Scientist: Which surface of DNA-binding protein HB1, from Propionibacteriaceae, does this minibinder cover?

Colleague: Mostly strands and their connecting loops, where basic and hydrophobic side chains mingle. Every structure and outcome here comes from computer prediction, with nothing measured at the bench.

Scientist: The target is: MTKSELIKAIAKEASLTETQANEAVKALTDVITTALVNGEKVQLPGLLTAESVERPARNGRNPRTGESMTIPAHKAVKISASSTLKKAVSE

The starting binder is: SPALYEAAKEALEVVFATHIKIAHNWINSQPDLSGLPQKEKNKIAAEFLEANKPIVMDDGRLTLKDNDLSMSDGEIEAMLERAIRELAAQ

This is the structural model for those sequences.
Amino acid sequence: MTKSELIKAIAKEASLTETQANEAVKALTDVITTALVNGEKVQLPGLLTAESVERPARNGRNPRTGESMTIPAHKAVKISASSTLKKAVSE
Amino acid sequence: SPALYEAAKEALEVVFATHIKIAHNWINSQPDLSGLPQKEKNKIAAEFLEANKPIVMDDGRLTLKDNDLSMSDGEIEAMLERAIRELAAQ
């Protein structure tokens, strides 16, 4: 299912126009992104949890010389499916 | 689930983009690399990602096990290989 197909399905299920559904999905993305940038955890019960996490520095390799190097600490996004969603998929 | 699969793909793209940025920051910090044409830098960045794959966690490397994704290891590896190939071709 592509993003376009998802928007059409949301429009049908929510009795919205496709333009309205697209705007809602875009707003959802923007709101979640802003929350994670601000260090806030996002919980969508029945669907997922999203949070920004810090990854520590780790060992890496210089691809040109093979010598050890450090990959610096960086932030990552962690997304976890809810248990309700997992049960619904029956896996 | 199509929705969970798409979320997994977006999360992987963020992980790859983060490591591409780390690779370019490293390249631009190296006096002998910082002046190279962007196409050459992209090839070196692709080599960096190949040498420093973000999908294994035995030594502090970022892995996808912290993301509850419904993708197989083979699908994740295929996406990484595609990202590396596309980067090298830029």

Each mutant builds on the template, the best binder so far. What about p.Leu4Trp with p.Trp26His, in the first helix?

Colleague: The start has no reliable placement, so neither residue has known partners. The pair is predicted to be deleterious. The mutant is equally unplaced, leaving no contacts to explain why.

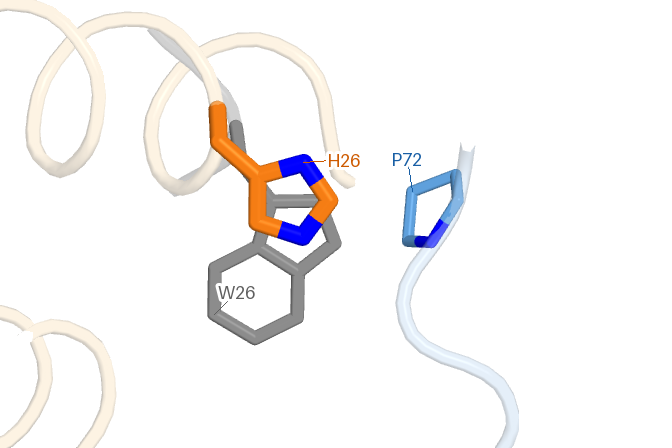
Close-up of p.Trp26His near target Pro72, old binder overlaid on the new pose, with old side chains gray, new ones orange and target residues blue. In every panel, a dashed line is a polar contact in that particular model; the text follows the consensus of the predictions, so the two can differ.

Scientist: And p.Thr63Asp with p.Asn67Gln, in the second helix?

Colleague: Again starting without known partners, these are predicted to be beneficial and enter the template. Asp63 grazes target Arg55, while Gln67 hydrogen-bonds to the backbone of target Val77 and Ile79. Complementary charge and a longer amide may both help.

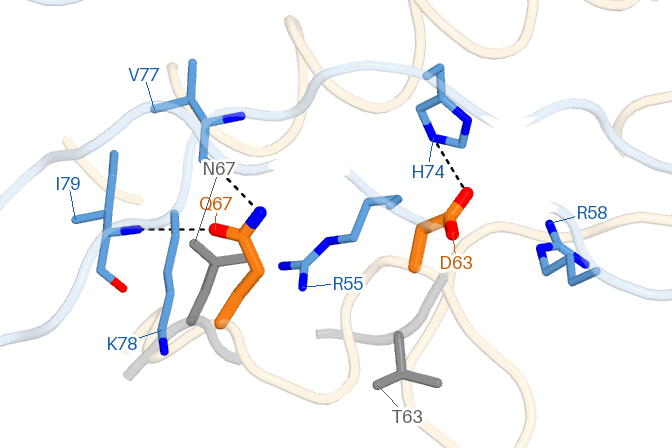
Mutations p.Thr63Asp and p.Asn67Gln near target Arg55, Val77 and Ile79.

Scientist: What do p.Ala3Glu and p.Ala51Ser do?

Colleague: Ala3 has no steady partner; Ala51 rests against target Pro63. The prediction is strongly deleterious, with no dependable pose. A hydroxyl may suit the proline ring poorly, though Glu3 could contribute.

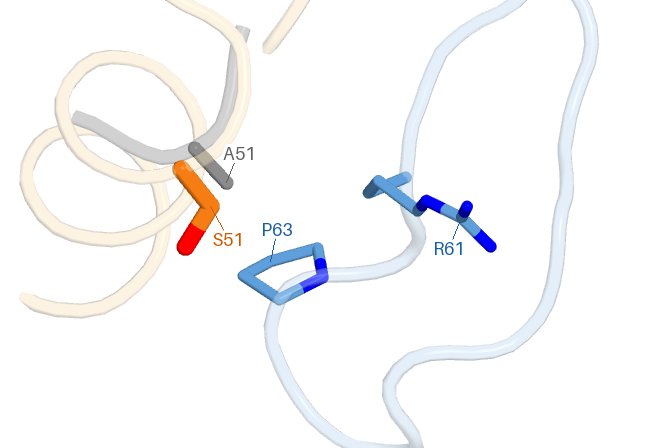
Mutation p.Ala51Ser near target Arg61 and Pro63.

Scientist: How about p.Glu47Leu with p.Pro54Ala?

Colleague: In the second helix, Glu47 brushes target Pro63 and Arg64, and Pro54 brushes target Arg58. Replacing both is predicted to be strongly deleterious. Placement becomes uncertain, perhaps through lost charge attraction or altered helix shape.

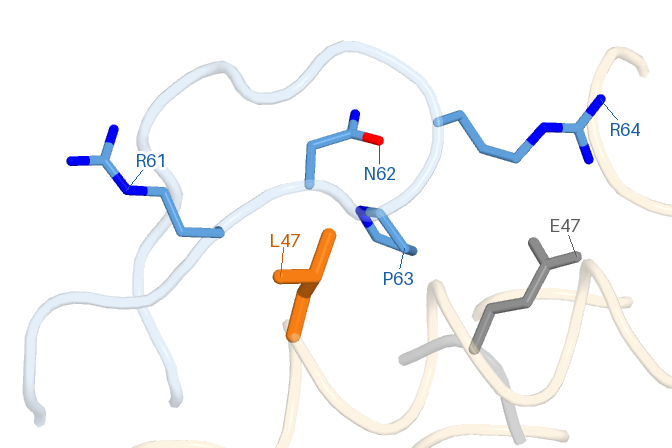
Mutation p.Glu47Leu near target Pro63 and Arg64.

Scientist: And p.Ala51Asp with p.Asp68Ser?

Colleague: Ala51 sits on target Pro63. Loop residue Asp68 hydrogen-bonds to target Ala81's backbone and forms a salt bridge with target Lys86. The predicted effect is strongly deleterious, without a reliable pose. Either charging a nonpolar contact or removing the loop's acid could be responsible.

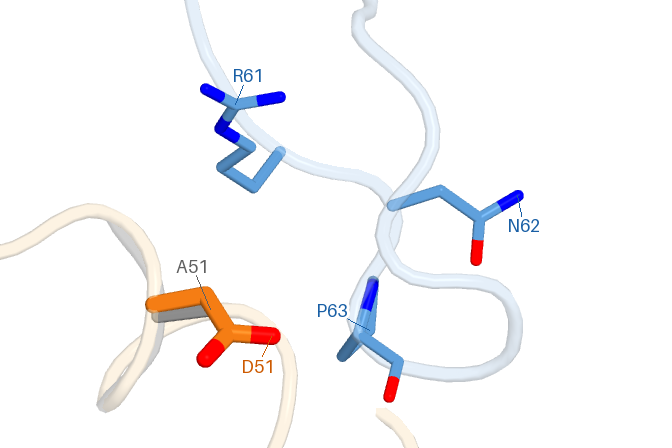
Mutation p.Ala51Asp near target Asn62 and Pro63.

Scientist: What happens with p.Asp63Ala and p.Asp68Phe?

Colleague: These remove the acids beside target Arg55 and Lys86, respectively. The mutant is predicted to be strongly deleterious and cannot be placed reliably. Losing negative charge against a basic surface is a plausible cause.

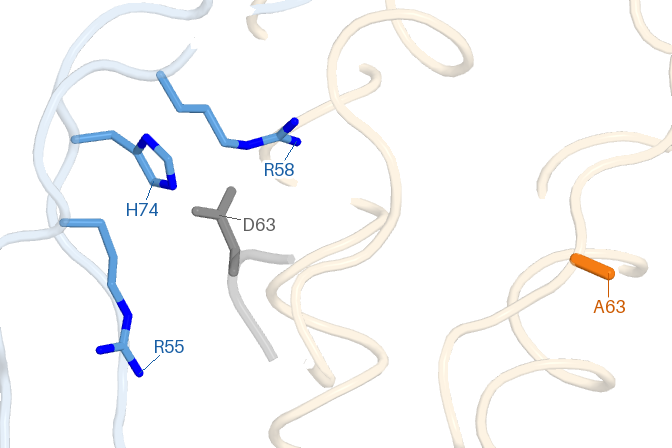
Mutation p.Asp63Ala near target Arg55 and Arg58.

Scientist: Consider p.Ala7Met with p.Asn52Pro.

Colleague: Ala7 grazes target Ile79. Asn52 lies against target Gly60 and Ile71, with backbone-involving hydrogen bonds to target Arg58 and Arg61. Strongly deleterious is the prediction, and the pose becomes unreliable. Proline lacks asparagine's hydrogen-bond donors and may distort the helix.

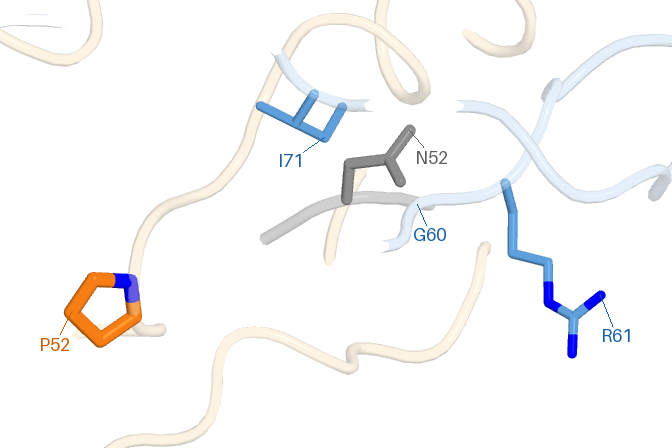
Mutation p.Asn52Pro near target Gly60, Arg61 and Ile71.

Scientist: What of p.Glu6Asp with p.Ala11Phe?

Colleague: In the first helix, Glu6 skims target Met1 and Ala11 presses against target Ile79. This pair is predicted to be strongly deleterious. No clear placement remains, possibly because phenylalanine crowds a space that fits alanine.

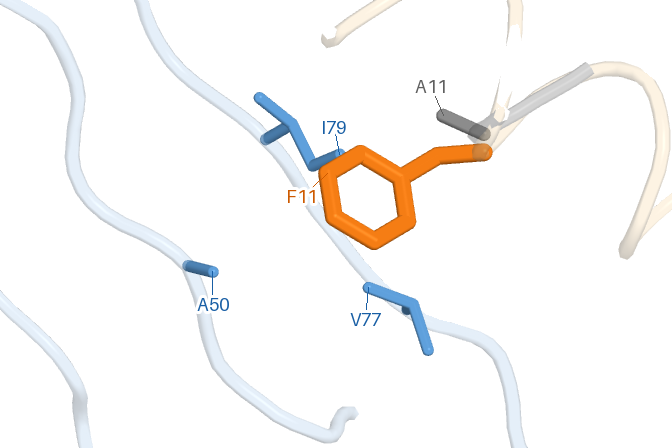
Mutation p.Ala11Phe near target Val77 and Ile79.

Scientist: And p.Ala3Leu with p.Leu4Ala?

Colleague: Ala3 is unengaged, while Leu4 leans on target Ala81. Together the mutations are predicted to be deleterious. Neither new residue holds a steady contact, although the lost packing need not be the cause.

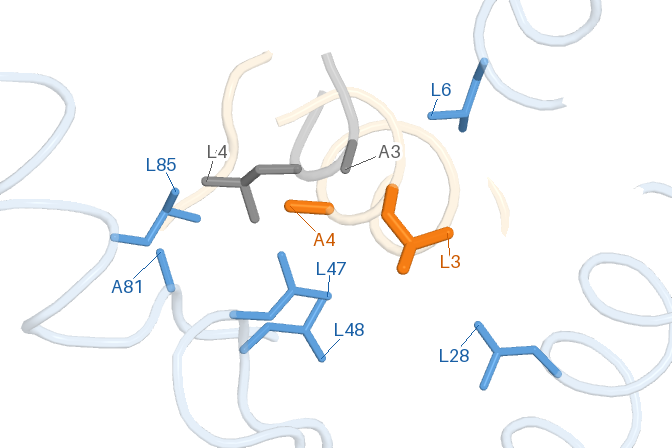
Mutations p.Ala3Leu and p.Leu4Ala near target Ala81 and Leu85.

Scientist: How does p.Asn52Tyr fare with p.Asp66Thr?

Colleague: Asn52 hydrogen-bonds with target Arg58 and Arg61; Asp66 lightly contacts target Lys78. The outcome is predicted to be strongly deleterious, with no trustworthy pose. Like proline, tyrosine probably cannot reproduce asparagine's bonding, but the lost acid may matter too.

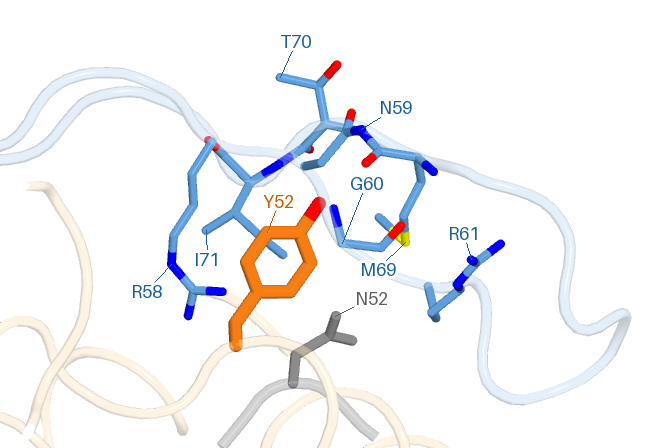
Mutation p.Asn52Tyr near target Arg58, Arg61 and Ile71.

Scientist: What about p.Glu6Leu with p.Ile44Val?

Colleague: Glu6 skims target Met1, and Ile44 lies against target Arg64. The pair is predicted to be neutral, so the template stays. Leu6 brushes target Lys3 and Leu6, while Val44 only grazes target Arg64. These contacts may be peripheral, or their changes may cancel.

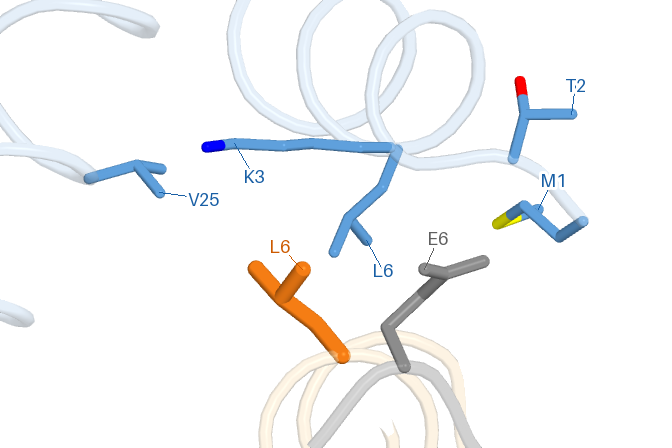
Mutation p.Glu6Leu near target Met1, Lys3 and Leu6.

Scientist: And p.Ser1Met with p.Val14Met?

Colleague: Ser1 at the binder's tip grazes target Val89, and helical Val14 grazes target Val77. The predicted result is deleterious. Both methionines pack against those same partners, and binder Glu47 settles onto target Pro63, so the contacts don't explain the decline.

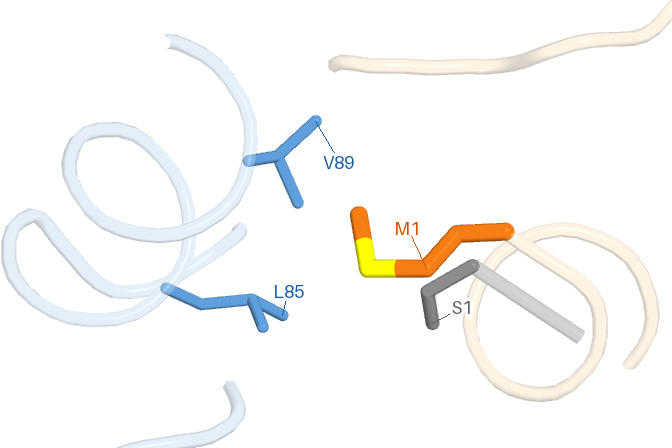
Mutation p.Ser1Met near target Leu85 and Val89.

Scientist: Take p.Pro54Phe with p.Asp66Glu.

Colleague: The original residues lightly touch target Arg58 and Lys78, respectively. This mutant is predicted to be strongly deleterious and lacks a credible placement. Charge is preserved, so helix shape or the acid's reach may matter.

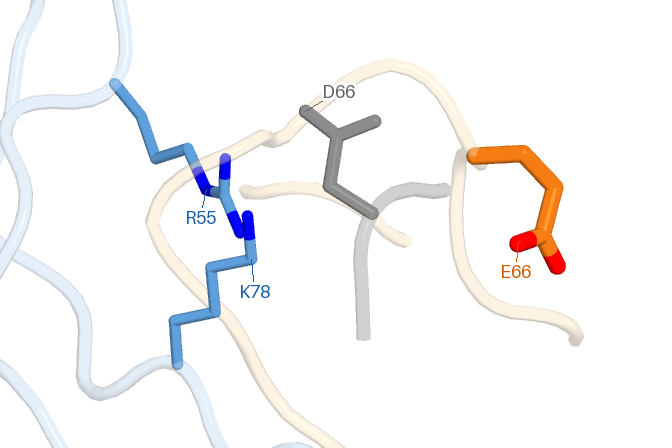
Mutation p.Asp66Glu near target Arg55 and Lys78.

Scientist: What if p.Pro2Leu accompanies p.Glu6Leu?

Colleague: Pro2 has no steady partner, and Glu6 skims target Met1. The combination is predicted to be deleterious. Both leucines pack against target Leu6, and Leu2 also against target Met1. Since p.Glu6Leu appears in a neutral pair, suspicion falls on losing Pro2, which may help start the helix.

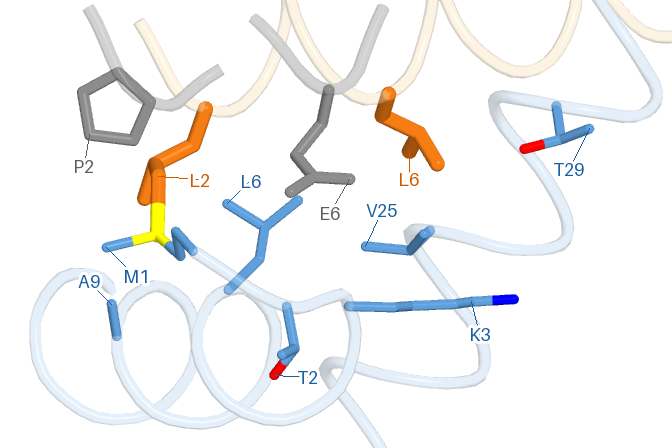
Mutations p.Pro2Leu and p.Glu6Leu near target Met1 and Leu6.

Scientist: And p.Ser1His with p.Ala11Thr?

Colleague: Ser1 brushes target Val89; Ala11 rests on target Ile79. The prediction is deleterious, with an uncertain pose. Threonine, like phenylalanine, may be too large there, though neither is tested alone.

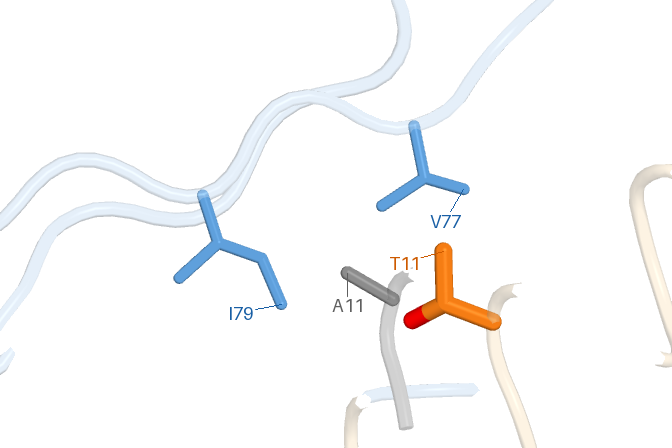
Mutation p.Ala11Thr near target Val77 and Ile79.

Scientist: How about p.Leu4Ala with p.Gly60Ala?

Colleague: Leu4 leans on target Ala81, while Gly60, in the second helix, has no steady partner. This pair is predicted to be strongly beneficial and becomes the template. Neither alanine holds a steady contact, but the pose shifts. Binder Asp59 and Leu62 now pack against target Arg55, Asp66 forms a backbone-to-backbone hydrogen bond with target Ile79, and binder Ile22 leaves target His74. Alanine may steady the helix better than glycine. The earlier pair containing p.Leu4Ala fares worse, which points toward Ala60 without isolating it.

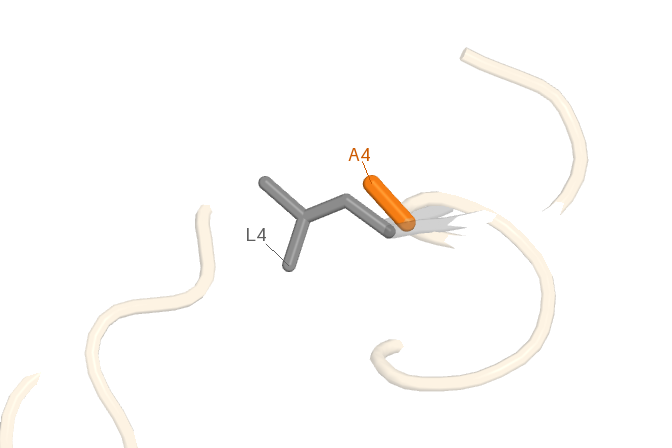
Mutation p.Leu4Ala, with the old binder overlaid on the new pose and no target residue close enough to draw.

Scientist: And p.Arg61Met with p.Asp68Glu?

Colleague: Arg61 has no steady partner, and Asp68 now merely grazes target Ile79. The mutations are predicted to be beneficial, and both are kept. Met61 remains unengaged, while Glu68 packs against target Ser80 and hydrogen-bonds to target Ala81's backbone. Unlike serine or phenylalanine, glutamate retains the acid, and its reach may suit the shifted pose. Removing a positive charge could also help.

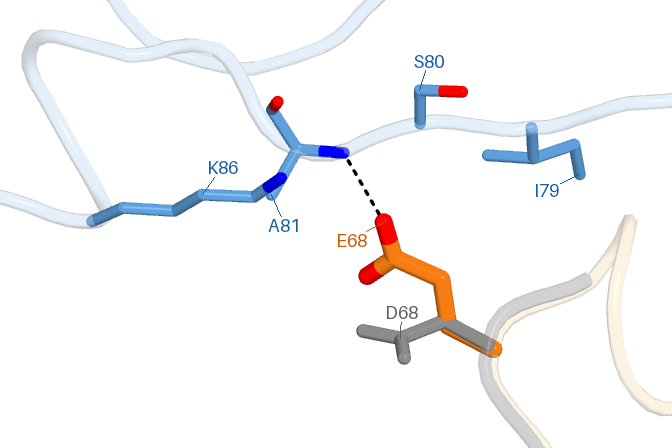
Mutation p.Asp68Glu near target Ser80 and Ala81.

Scientist: Which design comes out best overall?

Colleague: That mutant, carrying p.Leu4Ala, p.Gly60Ala, p.Arg61Met, p.Thr63Asp, p.Asn67Gln and p.Asp68Glu. It is predicted to be far better than the start, with a confidently modelled interface.

Its sequence is: SPAAYEAAKEALEVVFATHIKIAHNWINSQPDLSGLPQKEKNKIAAEFLEANKPIVMDDAMLDLKDQELSMSDGEIEAMLERAIRELAAQ

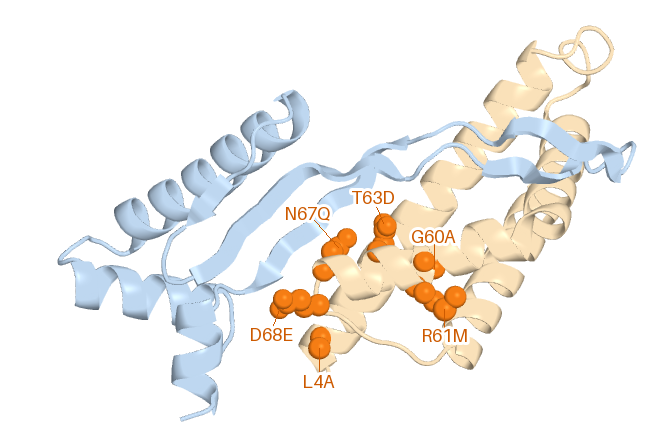
The final complex, target pale blue and binder pale orange, with side chains differing from the start as orange spheres.

Scientist: So what does this target want?

Colleague: The predictions favor acids facing its arginines. Binder Asp59 forms a salt bridge with target Arg58, and Asp63 and Asp66 with target Arg55, while binder Ile55 and Leu62 pack against those respective arginines.

They also favor hydrophobic cover for the target's Pro63, Met69, Ile71 and Pro72, shared among binder Ile22, Trp26, Phe48 and the small Ala51, with binder Thr18 against target His74. Exposed target backbone takes hydrogen bonds: Arg61 from binder Asn52, Ile79 from Asp66's backbone, and Ala81 from Glu68.

Because mutations come in pairs, the cautions are tentative. The predictions argue against removing the binder's acids at 63, 66 and 68, lengthening Asp66, replacing Asn52 or Pro54, making Ala51 polar or enlarging Ala11. Extra hydrophobic packing near the binder's N-terminus brings no predicted gain.